# Reading a nanobody interface, one round at a time

A tryptophan flanked by two histidines marks a loop on our target, the AraC-like ligand binding domain protein from Burkholderia oklahomensis. The site spans this loop, its neighbours and nearby strands, mixing aromatic rings with charged side chains.

Target sequence: MRAEYPREHVRYWRTPLLPDADFVTATYRDHAFAPHWHDAYTIPVIEAGAERYTCRGGAYVADTGSIPVINPGEIHTGSRAAEDGWRYRVSYVPVDFIHALADEIAGTPQPAPWFRLDVIHDADLAARLVVAHRLMEASGTTALRAAADRADHARLGADLAPAGGGASASRVAGGPPWGAIPPHGWLSG

Starting nanobody: QVQLVESGGGLVQTGGSLRLSCAASGRTSKIRSMGWFRQAPGKEREFVSSIKLSRGETFYANSVKGRFTISRDNAKNTVYLQMNSLKAEDTAVYYCAASTSLISMLEYEQIYDYWGQGTQVTVSS

A model of the two together, with the target as the first chain:
Amino acid sequence: MRAEYPREHVRYWRTPLLPDADFVTATYRDHAFAPHWHDAYTIPVIEAGAERYTCRGGAYVADTGSIPVINPGEIHTGSRAAEDGWRYRVSYVPVDFIHALADEIAGTPQPAPWFRLDVIHDADLAARLVVAHRLMEASGTTALRAAADRADHARLGADLAPAGGGASASRVAGGPPWGAIPPHGWLSG
Amino acid sequence: QVQLVESGGGLVQTGGSLRLSCAASGRTSKIRSMGWFRQAPGKEREFVSSIKLSRGETFYANSVKGRFTISRDNAKNTVYLQMNSLKAEDTAVYYCAASTSLISMLEYEQIYDYWGQGTQVTVSS
């Protein structure tokens, strides 16, 4: 007979290092997300398995070690693409924070970034993002975590900024189709 | 930093109606959603309804759909729960809750940062 571990688990958490951001550590298998959106940049990193999703009229698969960035207001879905589902960590980052970071990186005022690439394949960045998430989630060693977290998010912004700067097609979609009512997602403690 | 004050609870007969109010004060500018949970004696607290303040999207537990309506008055930082066709199983302490979370999982209790003291609703036959 099979050993049972919780198939789906969602843990919501915050850190004083990024007080306006929200974070999720989750494992999904049978749950599917109907179309929904957030008032934030959604920056997941897939730790295991694979997620299938739709966004901007396309369909994509984000597998282990990938980063499927979703822009604020973009309507998207989610379901398993691997038989065992997927496990990921998600940063929900305020628009103001990403905007300020883009200005800082460029050294001059910038428009709010709009990320063109749907799935980022950068194993080093993914690994660093996972480490930062684990450190922030596990304890509150403030100085070390602040330095690591800022560096990792700054690198993510820099790695994504060429896509945002080069993704002219996404500039127009600053205003998402806000008419859609997203369903409630799964909740677990 | 945020205070939530509920009002409108009381005793009502089966089939009757009540309207709950929850006024938010303090640092309300970061509140993104407000809603209601309830707890009957001996039971876990459960989600009832919630509303996203920016666009007014509403969410309901299946047990109250069609009977309860949540609404907002953003100028007063107040949300209302109109409860119609009340049943004995609606008897509970109703808690107002407010969330600053960017996440749209509105039935998830953990995303709510602020809670009222609760107001009793009792439905008698």

Every structure and outcome here comes from computation, with no binding measured. Numbering runs sequentially along each chain, without an antibody numbering scheme.

At the start, the binder's CDR3 loop supplies most contacts: L102 lies against target A40, Y92 and P94, and I103 against target Y12, D22, V24 and Y92. In each round, a script mutates the incumbent, the best design so far.

## Round 1: positions 32 and 106

What happens with R to Y at position 32 in CDR1 and L to Y at position 106 in CDR3?

Result: The pair is expected to hurt. Binder R32 only grazes target D39 in the incumbent, and L106 has no lasting partner. The variant cannot be placed reliably, so contacts cannot tell us which tyrosine is responsible.

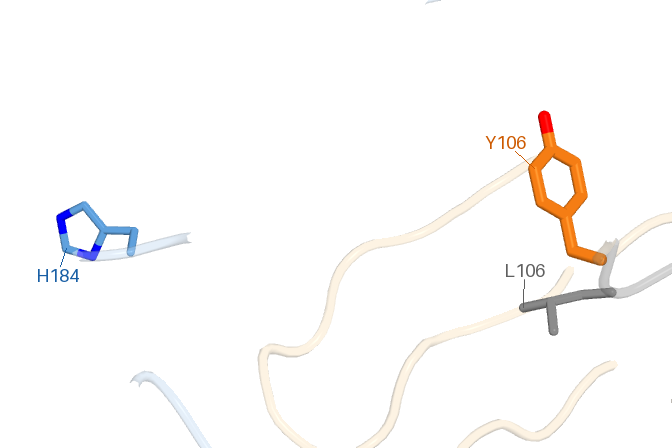
L to Y at position 106 near target H184, with the old side chain gray, the new one orange and target residues blue. Only one of the repeated predictions is pictured each time, with dashes for its possible hydrogen bonds; the text counts only contacts that most of the models share.

## Round 2: position 113

How does D to S at position 113 in CDR3 fare?

Result: Predicted affinity is about the same. Serine gives up the salt bridge to target R14, but the binder resettles, with K52 and E57 reaching target W37 and S104 reaching H38. These contacts may offset the loss. The starting design stays.

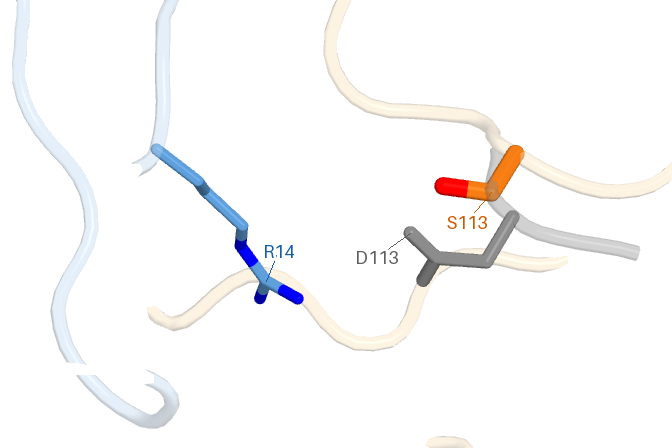
D to S at position 113, with target R14.

## Round 3: position 100

And T to Y at position 100, also in CDR3?

Result: No real change is predicted. Threonine hydrogen bonds to target R14, whereas tyrosine only brushes it from an adjusted pose. That bond appears dispensable, but the ring earns no place in the incumbent.

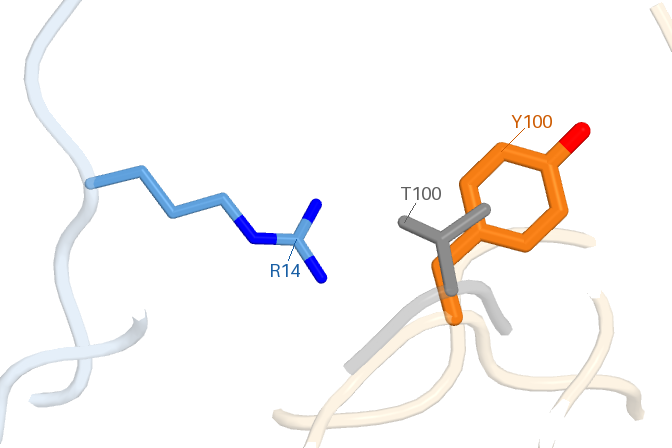
T to Y at position 100, with target R14.

## Round 4: positions 55 and 104

What follows from R to K at position 55 in CDR2 and S to K at position 104 in CDR3?

Result: This variant is predicted to bind more weakly. In the incumbent, R55 rests against target W37, while S104 skims W37 and H38. Lysine lacks arginine's flat, ring-stacking tip and is much longer than serine. Either difference could matter, but there is no dependable model of the complex to consult.

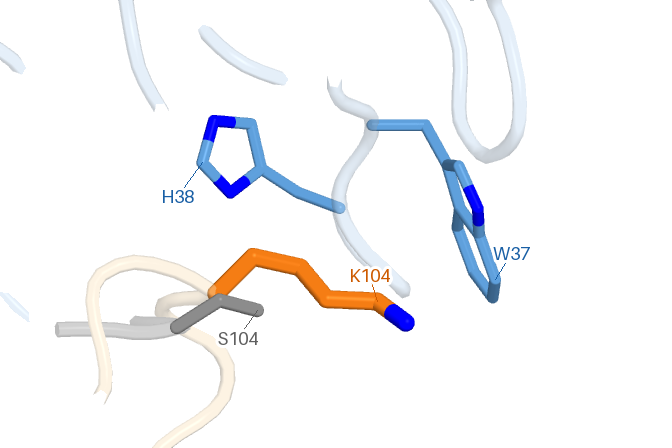
S to K at position 104, with target W37 and H38.

## Round 5: positions 59 and 101

What about F to P at position 59 in CDR2, with S to L at position 101 in CDR3?

Result: The prediction is essentially level. Position 59 stays off the target. Leucine lies against target D22, surrendering serine's hydrogen bond to it and its contact with Y12. The repositioned binder picks up contacts at target W37, H38 and D39, perhaps in compensation. Neither mutation is kept.

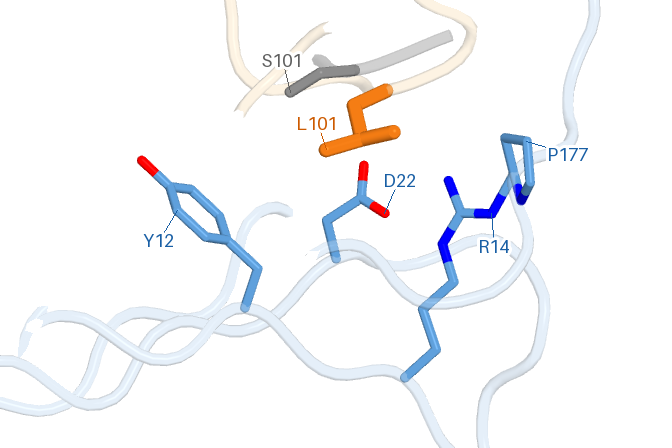
S to L at position 101 among target Y12, R14, D22 and P177, with the old binder laid onto the new pose.

## Round 6: position 104

How does the site respond to S to D at position 104?

Result: Predicted binding hardly moves. In place of serine's glancing contacts, aspartate meets target H36 and makes a backbone hydrogen bond to H38 as the binder shifts. A short acidic side chain seems tolerated, and the incumbent stands.

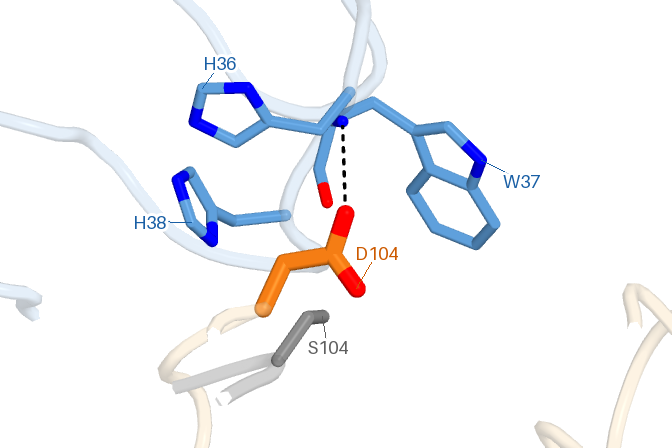
S to D at position 104, with target H36, W37 and H38.

## Round 7: position 101

What does S to E at position 101 do?

Result: The predicted loss is large. Serine touches target Y12 and hydrogen bonds to D22, while the glutamate variant finds no credible placement. Since leucine is tolerated here in round 5, size alone is an unlikely cause. Repulsion from target D22, and perhaps D20, is the more plausible inference.

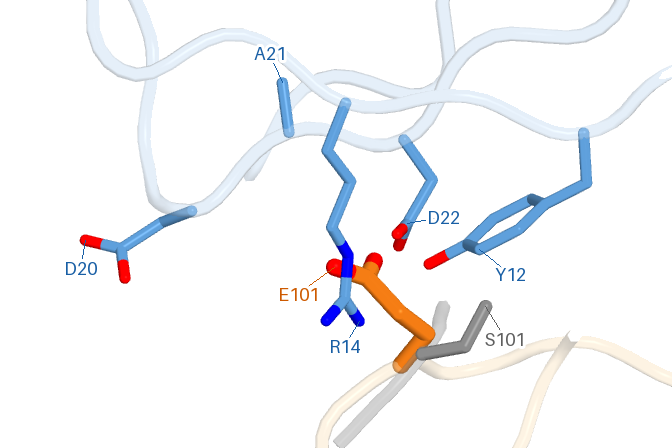
S to E at position 101 near target Y12, R14, D20 and D22, with the variant laid onto the earlier design's pose.

## Round 8: positions 102 and 111

Where do L to S at position 102 and I to R at position 111, both in CDR3, take us?

Result: Predicted affinity is lower. Serine retains the backbone bond to target D22 and adds one to D39, but abandons leucine's contacts with A40, Y92 and P94. Arginine lies against target Y12, as isoleucine does. The binder moves and gains contacts elsewhere, including a K52 salt bridge to target D39. Vacating the nonpolar patch is the likelier cost, though neither mutation is tested alone.

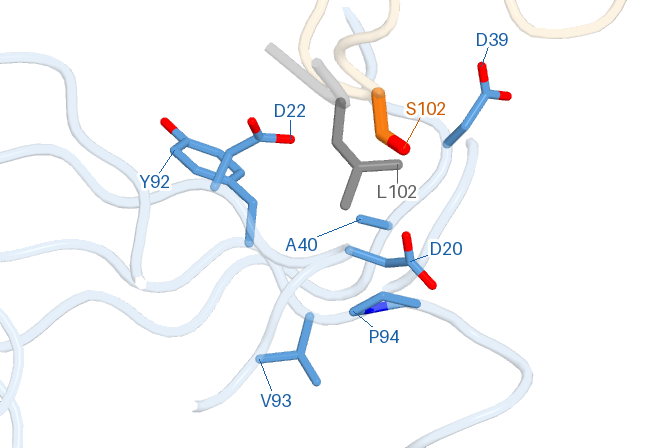
L to S at position 102, with target D22, D39, A40, Y92 and P94.

## Round 9: position 110

Does Q to R at position 110 in CDR3 change anything?

Result: It is expected neither to help nor to hurt. Glutamine sits against target Y12, and arginine largely lets go. In the altered pose, binder S101 hydrogen bonds to that tyrosine and K52 meets target W37, possibly balancing the exchange. Glutamine stays.

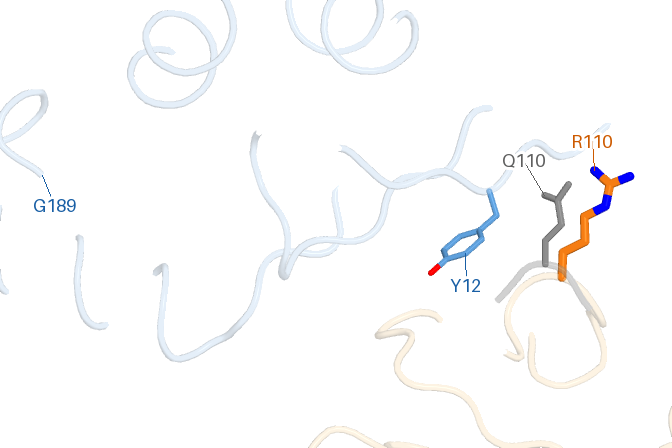
Q to R at position 110, with target Y12 and G189.

## Round 10: position 106

What comes of L to W at position 106?

Result: The two designs are predicted to bind about equally, so leucine remains. Neither side chain holds on to the target, although binder K52 and S104 gain contacts with target W37 and H38. Tolerance of so large a ring casts some suspicion on position 32 in round 1, without proving the case.

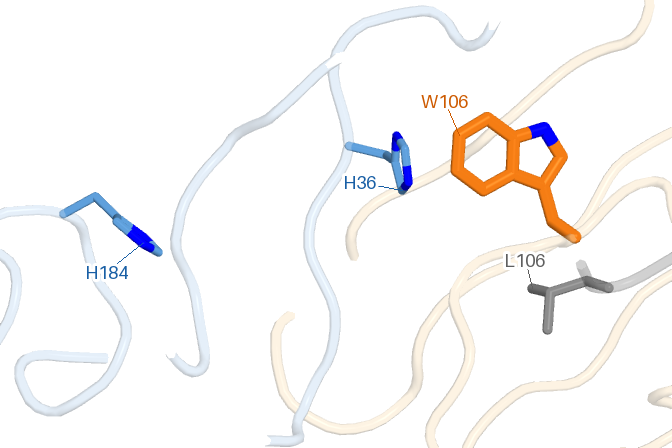
L to W at position 106, with target H36 and H184.

## Round 11: positions 100 and 102

How do T to L at position 100 and L to W at position 102 work together?

Result: The prediction is a draw. Leucine at 100 loses the hydrogen bond to target R14. Tryptophan preserves contact with target A40, Y92 and P94 and the bond to D22, while also reaching D20, H38 and D39 in a shifted pose. Alongside round 8, this suggests that position 102 suits a substantial hydrophobic residue. Neither mutation carries forward.

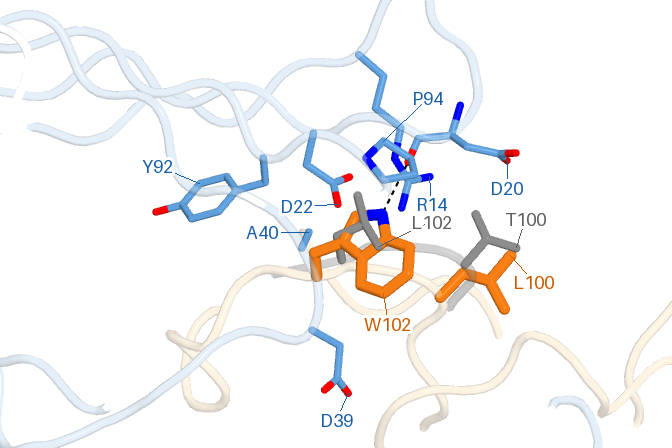
L to W at position 102 and T to L at position 100, with target R14, D22, A40, Y92 and P94.

## Round 12: position 107

What is the effect of E to S at position 107 in CDR3?

Result: Predicted affinity holds steady. Glutamate has only a faint contact with target G185, and serine has no persistent one. The binder resettles against target W37 and H38 much as in round 2, and we keep the incumbent.

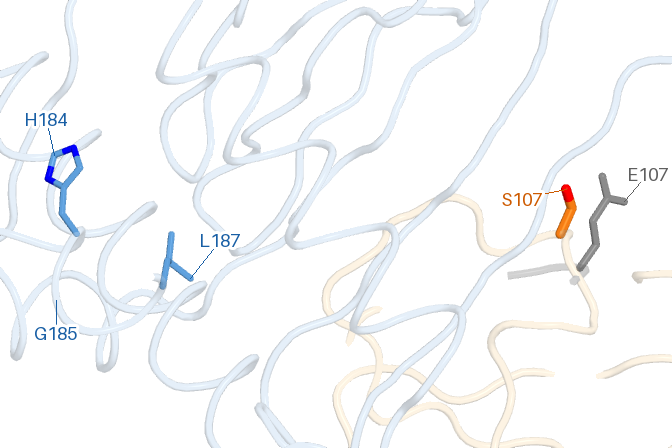
E to S at position 107, with target H184, G185 and L187.

## Round 13: position 105

What should we expect from M to L at position 105 in CDR3?

Result: The variant is predicted to bind more tightly and becomes the incumbent. Methionine contacts target F33, while leucine reaches F33, H36 and H38. Its branched shape plausibly fits these rings better. The binder also moves, bringing K52 and E57 to target W37 and S104 to H38, but those contacts appear in neutral rounds too, which points to leucine's own packing.

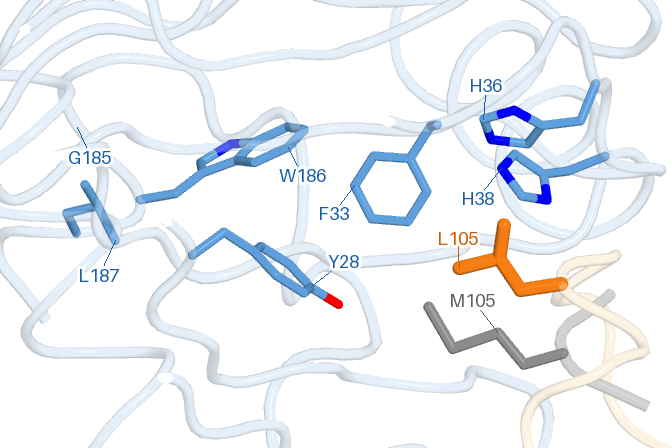
M to L at position 105, with target residues including F33, H36 and H38.

## Round 14: positions 52 and 100

What happens with K to Y at position 52 in CDR2 and T to S at position 100?

Result: Together they bring a predicted loss. Tyrosine keeps lysine's contact with target W37 and adds a hydrogen bond to D39, while serine preserves the bond to R14. Elsewhere, binder Q110 loses its bond to the backbone of target Y12. The local contacts do not explain the outcome, though removing a positive charge near D39 might.

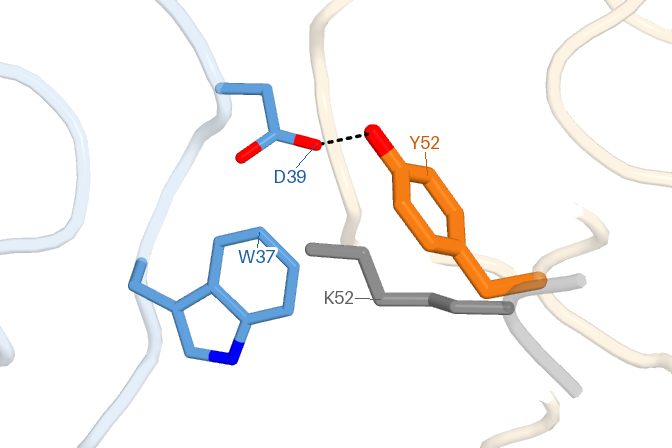
K to Y at position 52, with target W37 and D39.

## Round 15: positions 30, 52, 104 and 108

What if we combine K to N at position 30, K to Y at position 52, S to Q at position 104 and Y to V at position 108?

Result: Predicted affinity is far lower, and no trustworthy complex emerges. In the incumbent, K30 and Y108 only brush target D20 and V10, respectively. Binder K52 lies against target W37, and S104 hydrogen bonds to W37 and H38. Tyrosine at 52 and a long side chain at 104 each recur from earlier predicted losses, but neither is isolated.

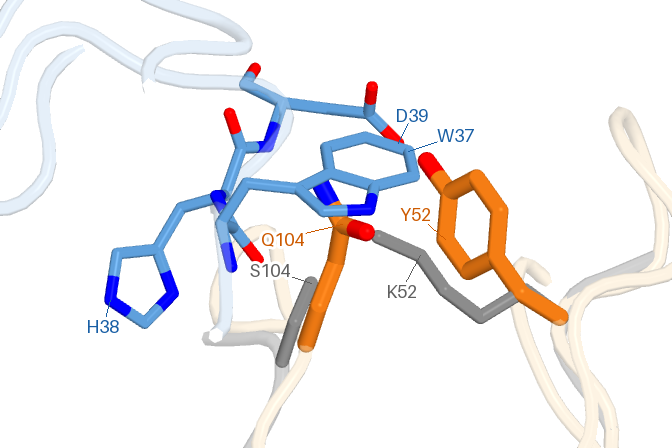
S to Q at position 104 and K to Y at position 52 near target W37, H38 and D39, with the variant laid onto the earlier design's pose.

## Round 16: positions 56 and 108

How about G to D at position 56 in CDR2, with Y to L at position 108 in CDR3?

Result: These mutations are expected to help, and both enter the incumbent. Leucine settles against target V10, a natural nonpolar partner that tyrosine scarcely reaches. Position 56 stays clear of the target. As the binder shifts, K52 bonds to the backbone of target W37, and L105 leaves H36. Leucine offers the more visible explanation, but aspartate could act indirectly.

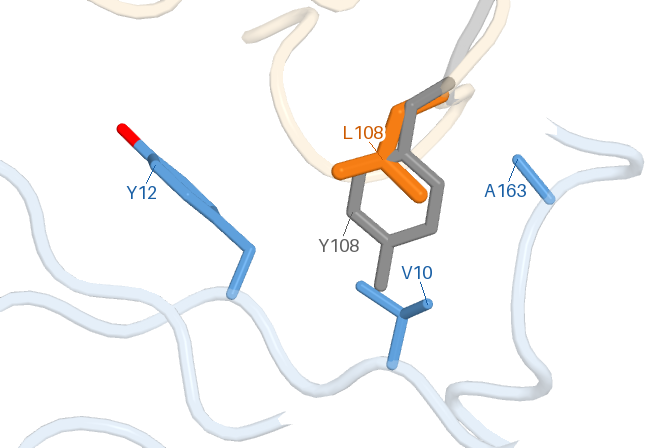
Y to L at position 108 near target V10, Y12 and A163, with the old binder laid onto the new pose.

## Round 17: positions 29, 57, 101 and 104

What follows from S to F at position 29, E to S at position 57, S to A at position 101 and S to G at position 104?

Result: Predicted affinity is higher, and all four carry forward. Position 29 stays off the target, and position 57 loses its hydrogen bond to target W37. Alanine keeps contact with target Y12 without bonding to D22. Glycine retains the backbone bond to target H38 but drops the bond to W37.

In the new pose, binder K52 trades its W37 backbone bond for a salt bridge to target D39, and L102 bonds backbone to backbone with D39. Binder L105 regains target H36, while I103 leaves D22. Smaller side chains may let the loops seat better, though no single mutation can take the credit.

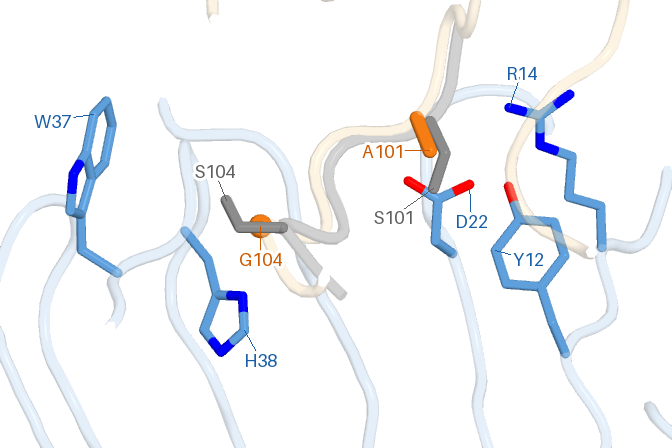
S to A at position 101 and S to G at position 104, with target Y12, D22, W37 and H38.

## Round 18: positions 52 and 111

Where do K to R at position 52 and I to K at position 111 lead?

Result: A predicted gain makes this the incumbent. Arginine keeps lysine's contact with target W37 and salt bridge to D39, and adds a hydrogen bond to the W37 backbone. Its flat, charged tip seems suited to doing all this at once. Lysine at 111 stays against target Y12. Elsewhere, binder R32 pairs with target D39, S57 meets W37 and I103 returns to D22, while L105 leaves H38. The two mutations' contributions remain unseparated.

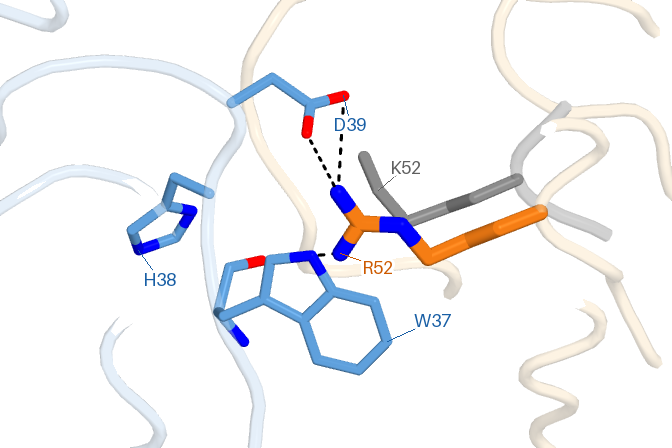
K to R at position 52, with target W37, H38 and D39.

## What does this target want?

The best design combines the mutations of rounds 13, 16, 17 and 18. It is predicted to bind far more tightly than the start, with a confidently modelled interface.

Final nanobody: QVQLVESGGGLVQTGGSLRLSCAASGRTFKIRSMGWFRQAPGKEREFVSSIRLSRDSTFYANSVKGRFTISRDNAKNTVYLQMNSLKAEDTAVYYCAASTALIGLLELEQKYDYWGQGTQVTVSS

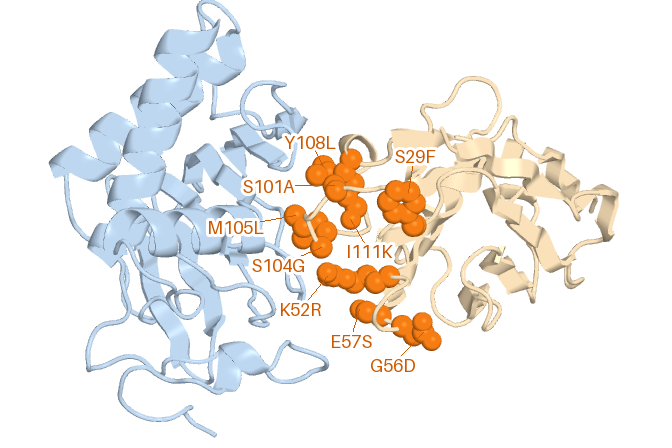
The final complex, with the target pale blue, the binder pale orange and side chains that differ from the start as orange spheres.

The predictions favor a hydrophobic CDR3: L102 against target A40 and P94, I103 against Y12 and Y92, L105 against F33 and H36, and L108 against V10 and Y12. Small residues at binder positions 101 and 104 accompany this fit, with backbone bonds tying CDR3 to target D22, H38 and D39. Binder Q110 and K111 also cover target Y12.

Around target W37 and D39, the predictions favor positive side chains, with binder R52 engaging both, R55 against the ring and R32 pairing with the acid. Binder T100 and D113 hold target R14, though each can be replaced with little predicted change.

The clearest thing to avoid is glutamate at binder position 101, beside target D22. On weaker evidence, drawn from combined mutations, the predictions also disfavor serine at 102, tyrosine at 32 or 52, and long side chains at 104.